The target is a phage head-tail connector protein from Mycoplasma.

Target sequence: MEYGILQPLPPNILGEWLETLKTRLAISGNYQDEILVEYIAIAHRNIWTQYYNLELDEHNIVPAENEWAYDFVTKQGTLHLAALYFSNPTETTETKNTIVDQRMLYKILGNRVFYG

Starting nanobody, numbered sequentially along the chain: QVQLVESGGGLVQTGGSLRLSCAASGRTDSIKIIGWFRQAPGKEREFVSSIFWSASYGFYANSVKGRFTISRDNAKNTVYLQMNSLKAEDTAVYYCAAALSYGGDLESPDDVDYWGQGTQVTVSS

Here is the predicted structure of the unmutated complex.
Amino acid sequence: MEYGILQPLPPNILGEWLETLKTRLAISGNYQDEILVEYIAIAHRNIWTQYYNLELDEHNIVPAENEWAYDFVTKQGTLHLAALYFSNPTETTETKNTIVDQRMLYKILGNRVFYG
Amino acid sequence: QVQLVESGGGLVQTGGSLRLSCAASGRTDSIKIIGWFRQAPGKEREFVSSIFWSASYGFYANSVKGRFTISRDNAKNTVYLQMNSLKAEDTAVYYCAAALSYGGDLESPDDVDYWGQGTQVTVSS
């Protein structure tokens, strides 16, 4: 169970981020909540591994006690990436939108690097 | 108005399994999070597990991680708690709990808007 499975976001954080994401995407109602919650969780992990350079080990755990775990910057980066996943489910890395979105993510996240 | 009815409690030996059910009725469209608390004799109610009403994303107290699994059946407005590898310290009255907001992480009884009546789980050696 623990290996290869993201540590769940706390319910109040995930719920708040879900509602924020739905507002950004102009989604009403809750029938897409299943996929949106999944994209938020995946995006949060990818912010840590691909932008903060967290090296995953056999535990595959984002450091929940770190000051960046749920802060405003991580929230904005996570929701930007989750919105990308929702809007481009078959996106390739070579599209023009991918290049623009990477630049926006670096502007949001700055030069954060996690050293353990 | 939301009503919660628990079932599935009983007597089971250490190492055994039990599955609790919580059927929700009434204004169930207002529920955001639903889950389980428990209260052992002489102790306060403590969080066990919860799940989003609209998504299959579950949360667990550290004492039950890996042993308990929460799930939901949207067609029946029912939430389940599968309890495996039961221990004597799991003996308690288990309460279904629902919250109408995501505020507070449902780790405190004060975050709960609706309670069920409870179902007894007894684990004997």

All structures and binding effects described here are computed predictions, and none has been measured.

## Variant 1

Y57->I/F59->Y/G104->N is expected to be a stronger binder than the starting design. In the binder's CDR2 loop, Y57 lies against target P8, L14 and V37 and hydrogen-bonds to the backbone of L9. Isoleucine retains only the L14 and V37 contacts, and binder F52 also loses touch with V37. The new Y59 takes over the backbone bond, presumably through its hydroxyl, and covers target Q7, P10 and P11, where phenylalanine covered P8 and P11. In CDR3, position 104 only grazes target N12 either way.

The shift of the hydrogen bond may explain the gain, though no replacement is isolated. This variant becomes the reference, the best design so far, on which subsequent replacements are made and judged.

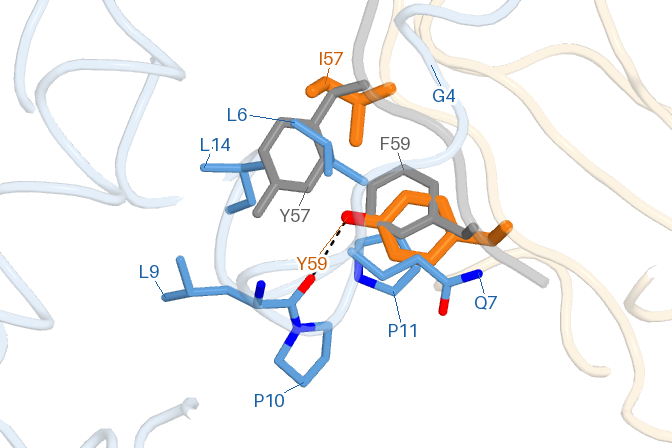
F59->Y and Y57->I near target Q7, L9, P10, P11 and L14, with old side chains gray, new ones orange and target residues blue. Here and below, any dashes link polar atoms that lie close in one sampled model; some don't hold up in repeat predictions, and the text doesn't count them.

## Variant 2

F52->S/A55->G/Y102->D is expected to hurt greatly. The variant has no reliable placement on the target, so only the old contacts can guide us. Binder F52 covers target P11, L14 and G15, A55 meets D33, E34 and V37, and Y102 in CDR3 rests on G15 and E19. Glycine leaves an open patch on a helix that suits a flat ring. Removing both rings probably uncovers that patch, while aspartate may be repelled by target E19.

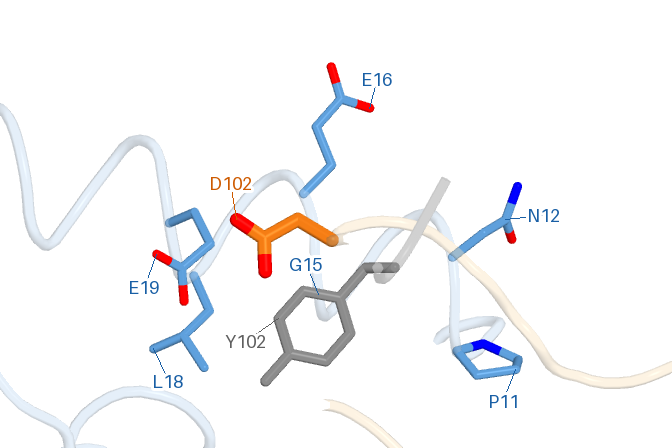
Y102->D near target G15, E16 and E19, overlaid on the reference pose.

## Variant 3

With I57->D/Y102->F/G103->Y, we expect a much weaker binder, and its position is uncertain. Aspartate puts a charge where binder I57 meets the hydrophobic target residues L14 and V37, a plausible penalty. However, Y102 also loses its hydroxyl and G103, at the edge of target N12, gains a bulky ring, so the blame cannot be assigned.

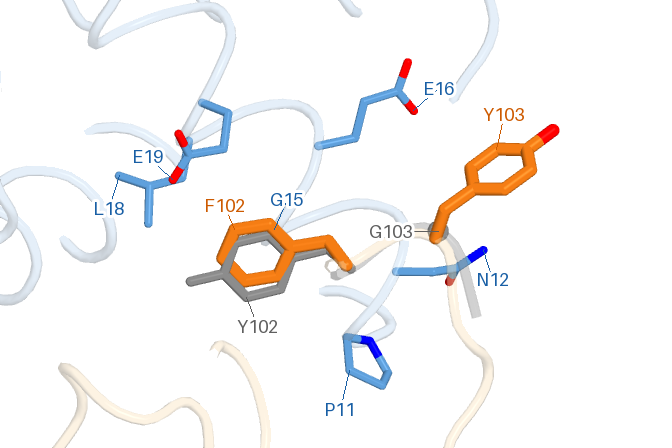
Y102->F and G103->Y near target N12, G15 and E19, overlaid on the reference pose.

## Variant 4

F52->W/Y102->W/D105->L is also expected to hurt badly, and yields no dependable complex. Both binder rings beside target G15 grow larger, perhaps too large to share that surface. Leucine, meanwhile, replaces the polar D105 against target N12. Staying aromatic at 52 and 102 is not enough in this combination.

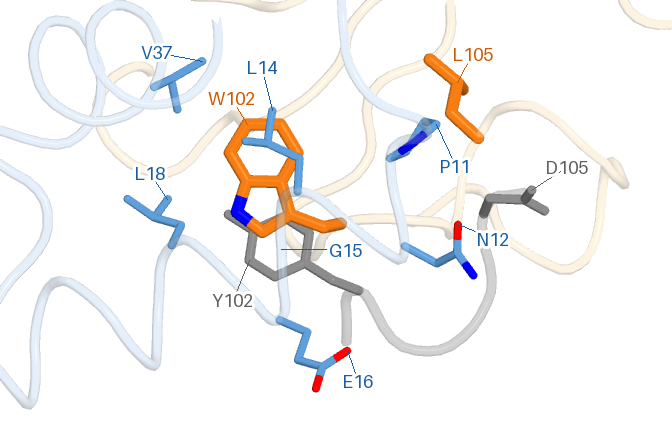
Y102->W and D105->L near target P11, N12, G15 and L18.

## Variant 5

A far weaker binder is expected from S56->G/Y59->G/D105->S. No clear binding arrangement emerges. Deleting the binder's Y59 side chain removes both the ring against the target prolines and the bond to L9, making it the likeliest cause. S56 bonds to target E34 through its backbone, which glycine retains, though with more flexibility. Serine shortens the side chain facing target N12.

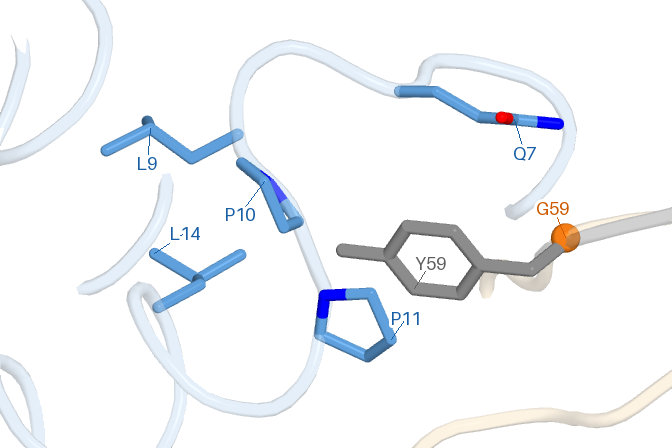
Y59->G near target Q7, L9, P10 and P11, overlaid on the reference pose.

## Variant 6

S56->F/I57->P/Y102->D is expected to hurt severely, leaving the binding geometry unresolved. A bulky ring next to a backbone-constraining proline could distort CDR2 where it meets target E34, L14 and V37. Aspartate at binder position 102 again brings a negative charge toward target E19.

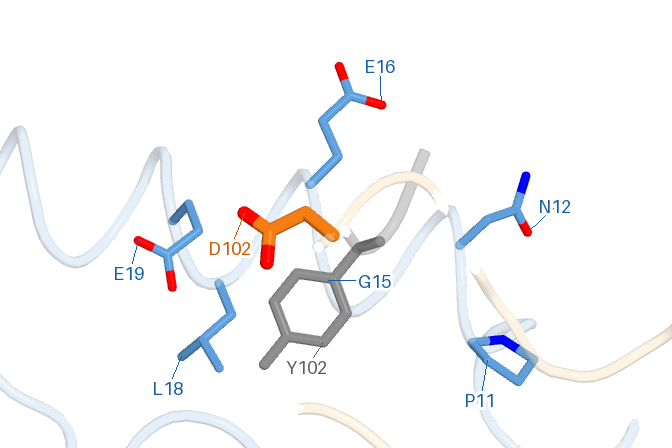
Y102->D near target G15, E16 and E19.

## Variant 7

For S54->V/I57->L/G103->R, the expectation is a much weaker binder with no settled position. Binder S54 touches target N30 and hydrogen-bonds to D33, a bond that valine's side chain cannot make. Leucine changes the branching against target L14 and V37, and arginine adds bulk and charge near N12. Any of these could contribute.

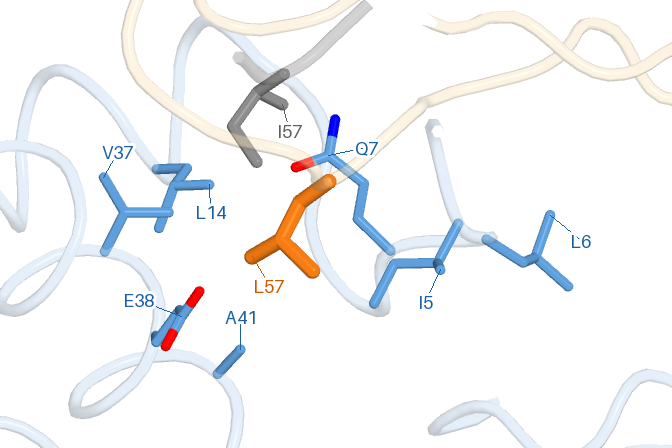
I57->L near target Q7, L14 and V37.

## Variant 8

F52->L/S54->A/S56->I is expected to do considerable harm, and cannot be placed with confidence. Leucine is hydrophobic but lacks the flat face that F52 presents to target P11, L14 and G15. Alanine drops the hydroxyl facing target D33, and branched isoleucine may disturb the backbone facing E34.

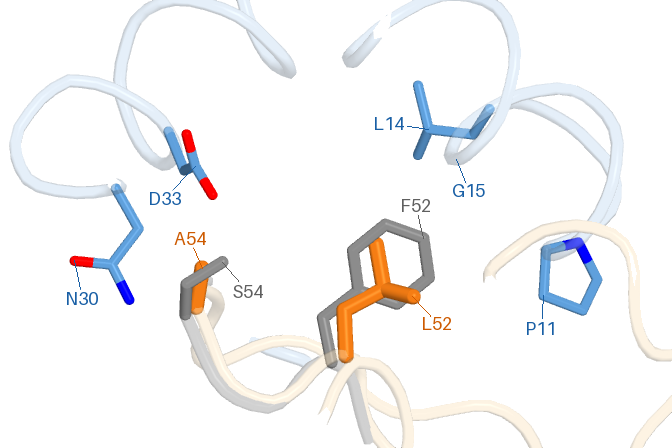
S54->A and F52->L near target P11, L14, G15 and D33, overlaid on the reference pose.

## Variant 9

N104->G/D105->G is expected to help. Binder position 104, back to its original glycine, still just brushes target N12. Position 105 trades its firmer N12 contact for light touches on P11 and N12, while binder E107 comes to rest against target P11. Two glycines may let CDR3 settle more comfortably, and removing a negative charge may suit this acidic face of the target. This variant is the new reference.

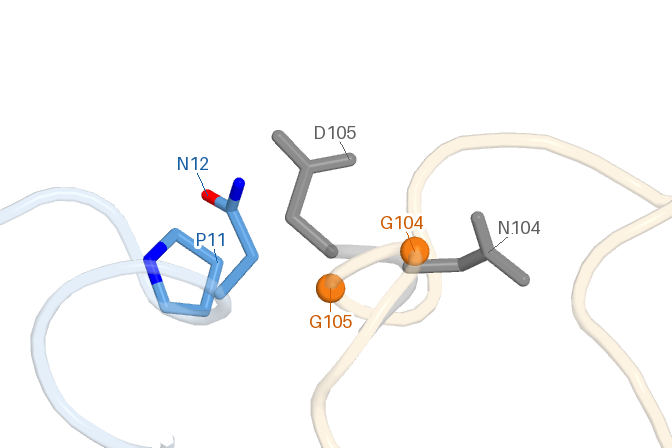
D105->G and N104->G near target P11 and N12.

## Variant 10

A stronger binder is expected from A99->S/G103->S/P109->V. Binder positions 99 and 109 make no lasting target contact before or after, and 103 only skims target N12. The differences appear elsewhere: K32 in the binder's CDR1 forms a salt bridge with target E19, I57 reaches target Q7, and the S56 bond to target E34 drops out. The replacements may act indirectly through loop shape, but their own contacts do not explain the gain. All three are carried into the reference.

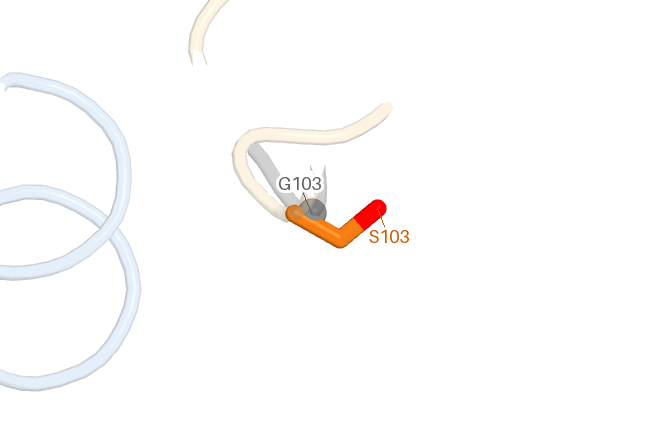
G103->S, with no target residue close enough to be drawn.

## Variant 11

A55->G/Y59->T/E107->G is expected to hurt greatly, and no trustworthy complex results. Threonine has a hydroxyl but is probably too short to reach the target's L9 backbone or cover P10 and P11 as Y59 does. The glycines also remove the binder's methyl group against target E34 and V37 and its slight E107 contact with P11.

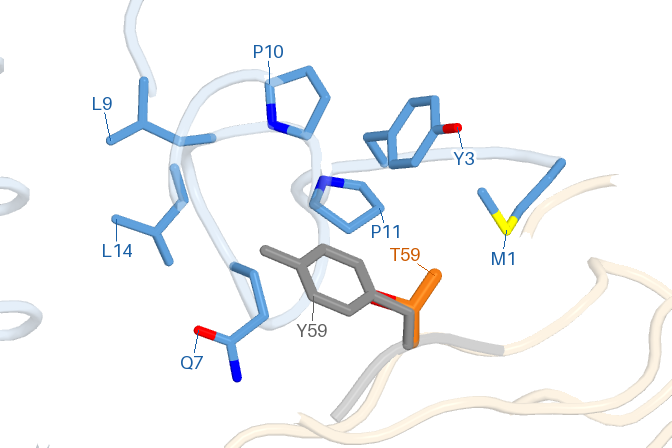
Y59->T near target Q7, L9, P10 and P11, overlaid on the reference pose.

## Variant 12

I57->Y/Y59->F/G105->N is expected to be a far weaker binder. The bond to the target's L9 backbone moves back to Y57, which touches P11, L14 and V37, while F59 keeps only P11. Binder N105, replacing a glycine that scarcely touched the target, sits against P11 and N12 and hydrogen-bonds to both the backbone and side chain of N12. Binder F52 regains target V37 and S56 regains its E34 bond, but the K32 salt bridge to target E19 disappears. Extra hydrogen bonds need not improve a design.

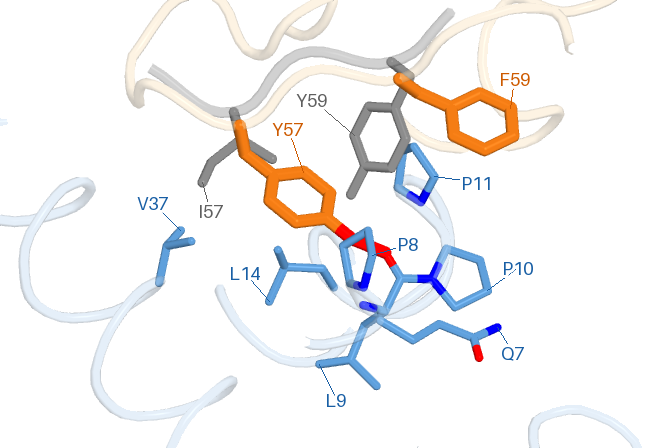
I57->Y and Y59->F near target Q7, L9, P11, L14 and V37.

## Variant 13

We expect S54->N/G105->R to hurt badly, and the binder finds no convincing position. Asparagine can hydrogen-bond but may be too large for the serine's place beside target N30 and D33. Arginine could likewise crowd target P11 and N12, where the reference has no side chain at 105.

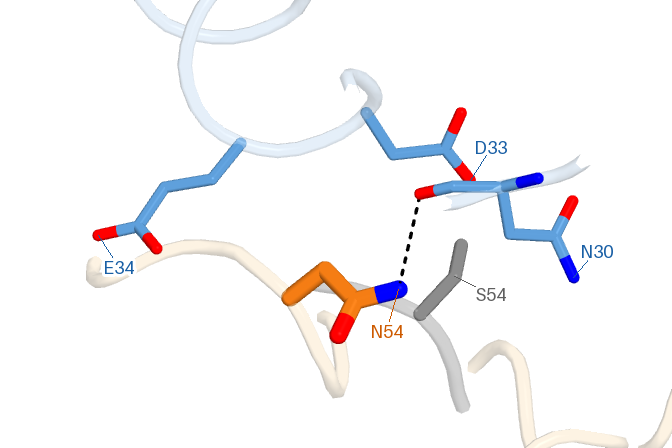
S54->N near target N30, D33 and E34.

## Variant 14

Y59->F/E107->D is expected to give a weaker binder. Without its hydroxyl, binder residue 59 loses the bond to target L9 and the contacts with Q7 and P10, keeping just P11. The shorter D107 gives up a marginal touch on target P11, and binder F52 picks up V37. Position 59 loses the most and is the likelier cause.

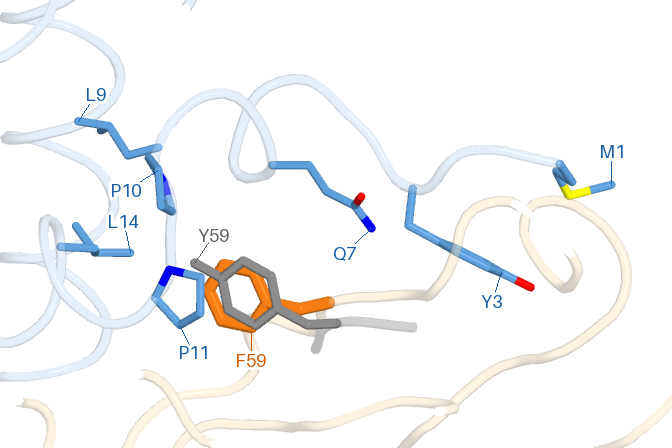
Y59->F near target Q7, L9, P10 and P11.

## Variant 15

I57->Y/Y59->F is expected to hurt. Binder Y57 touches target P8, L14 and V37 and takes the L9 backbone bond, F59 retains P10 and P11, and F52 gains V37. Neither replaced residue still reaches target Q7. As in variant 1, isoleucine at 57 with tyrosine at 59 is the favored pair. Variant 12 differs only by G105->N and suffers a larger predicted loss, suggesting that asparagine there is a liability despite its hydrogen bonds.

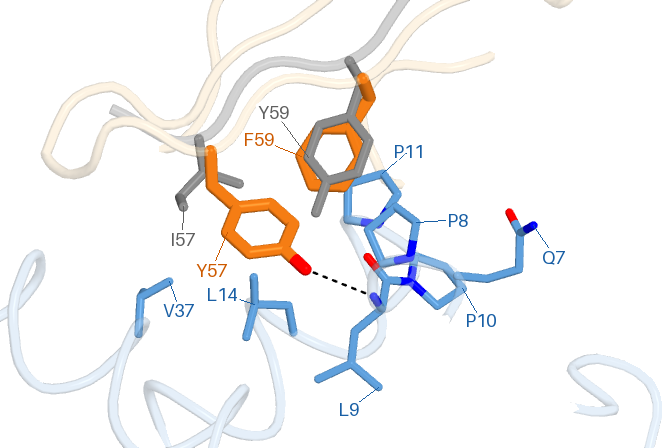
Y59->F and I57->Y near target Q7, P8, L9, P10, P11 and L14.

## Variant 16

A much weaker binder is expected with F52->W/S54->N/G105->P, whose placement remains unclear. Two CDR2 side chains grow, one against target P11, L14 and G15 and the other against N30 and D33, while proline stiffens CDR3 near target N12. Crowding and lost flexibility are both plausible causes.

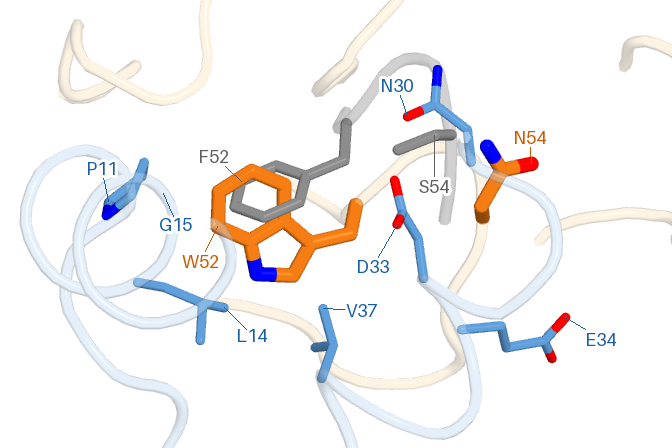
F52->W and S54->N near target P11, L14, G15, N30 and D33.

## Variant 17

F52->S/S103->G is expected to hurt severely, again without a well-defined complex. Earlier references accommodated glycine at binder position 103, on the fringe of target N12. Suspicion therefore falls mainly on losing the F52 ring against target P11, L14 and G15.

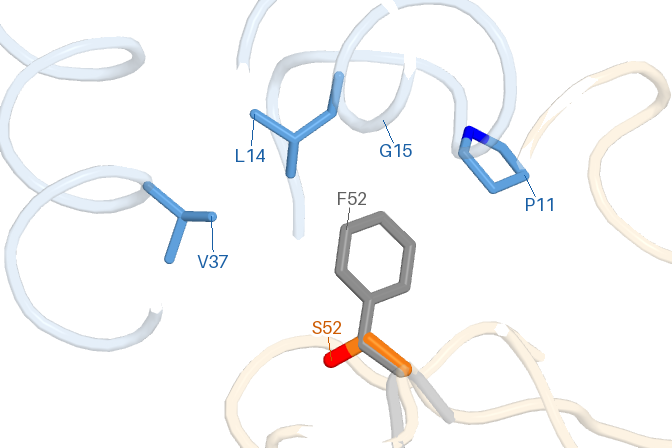
F52->S near target P11, L14 and G15, overlaid on the reference pose.

## What the target wants

The best design overall is variant 10, which carries Y57->I/F59->Y/A99->S/G103->S/D105->G/P109->V. It has a confidently modelled interface and is expected to be a far stronger binder than the start.

Final sequence: QVQLVESGGGLVQTGGSLRLSCAASGRTDSIKIIGWFRQAPGKEREFVSSIFWSASIGYYANSVKGRFTISRDNAKNTVYLQMNSLKAEDTAVYYCAASLSYSGGLESVDDVDYWGQGTQVTVSS

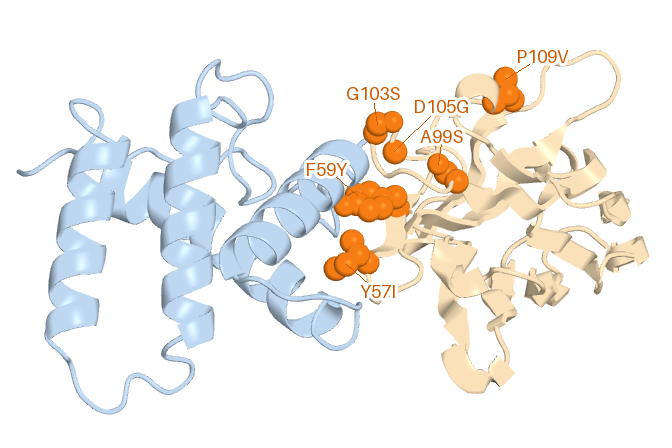
The final complex, with the target pale blue, the binder pale orange and side chains that differ from the start shown as orange spheres.

The predictions favor an interface carried mainly by CDR2. They prefer phenylalanine at 52 over target P11, L14 and G15, isoleucine at 57 against Q7, L14 and V37, and tyrosine at 59 to cover P10 and P11 and bond to the L9 backbone. Small residues suit the turn between: S54 bonds to target D33, A55 meets E34 and V37, and the S56 backbone bonds to E34 in the final model, though not consistently.

Around this core, binder Y102 rests on target G15 and E19, while K32 and framework R72 form salt bridges with target E19 and E34. Glycines at binder 104 and 105 are favored beside target N12.

The predictions argue against resizing F52, removing the Y59 ring or hydroxyl, replacing S54, putting acidic residues at 57 or 102, and adding bulk at 105. Because these replacements came in combinations, most single-position preferences remain inferences.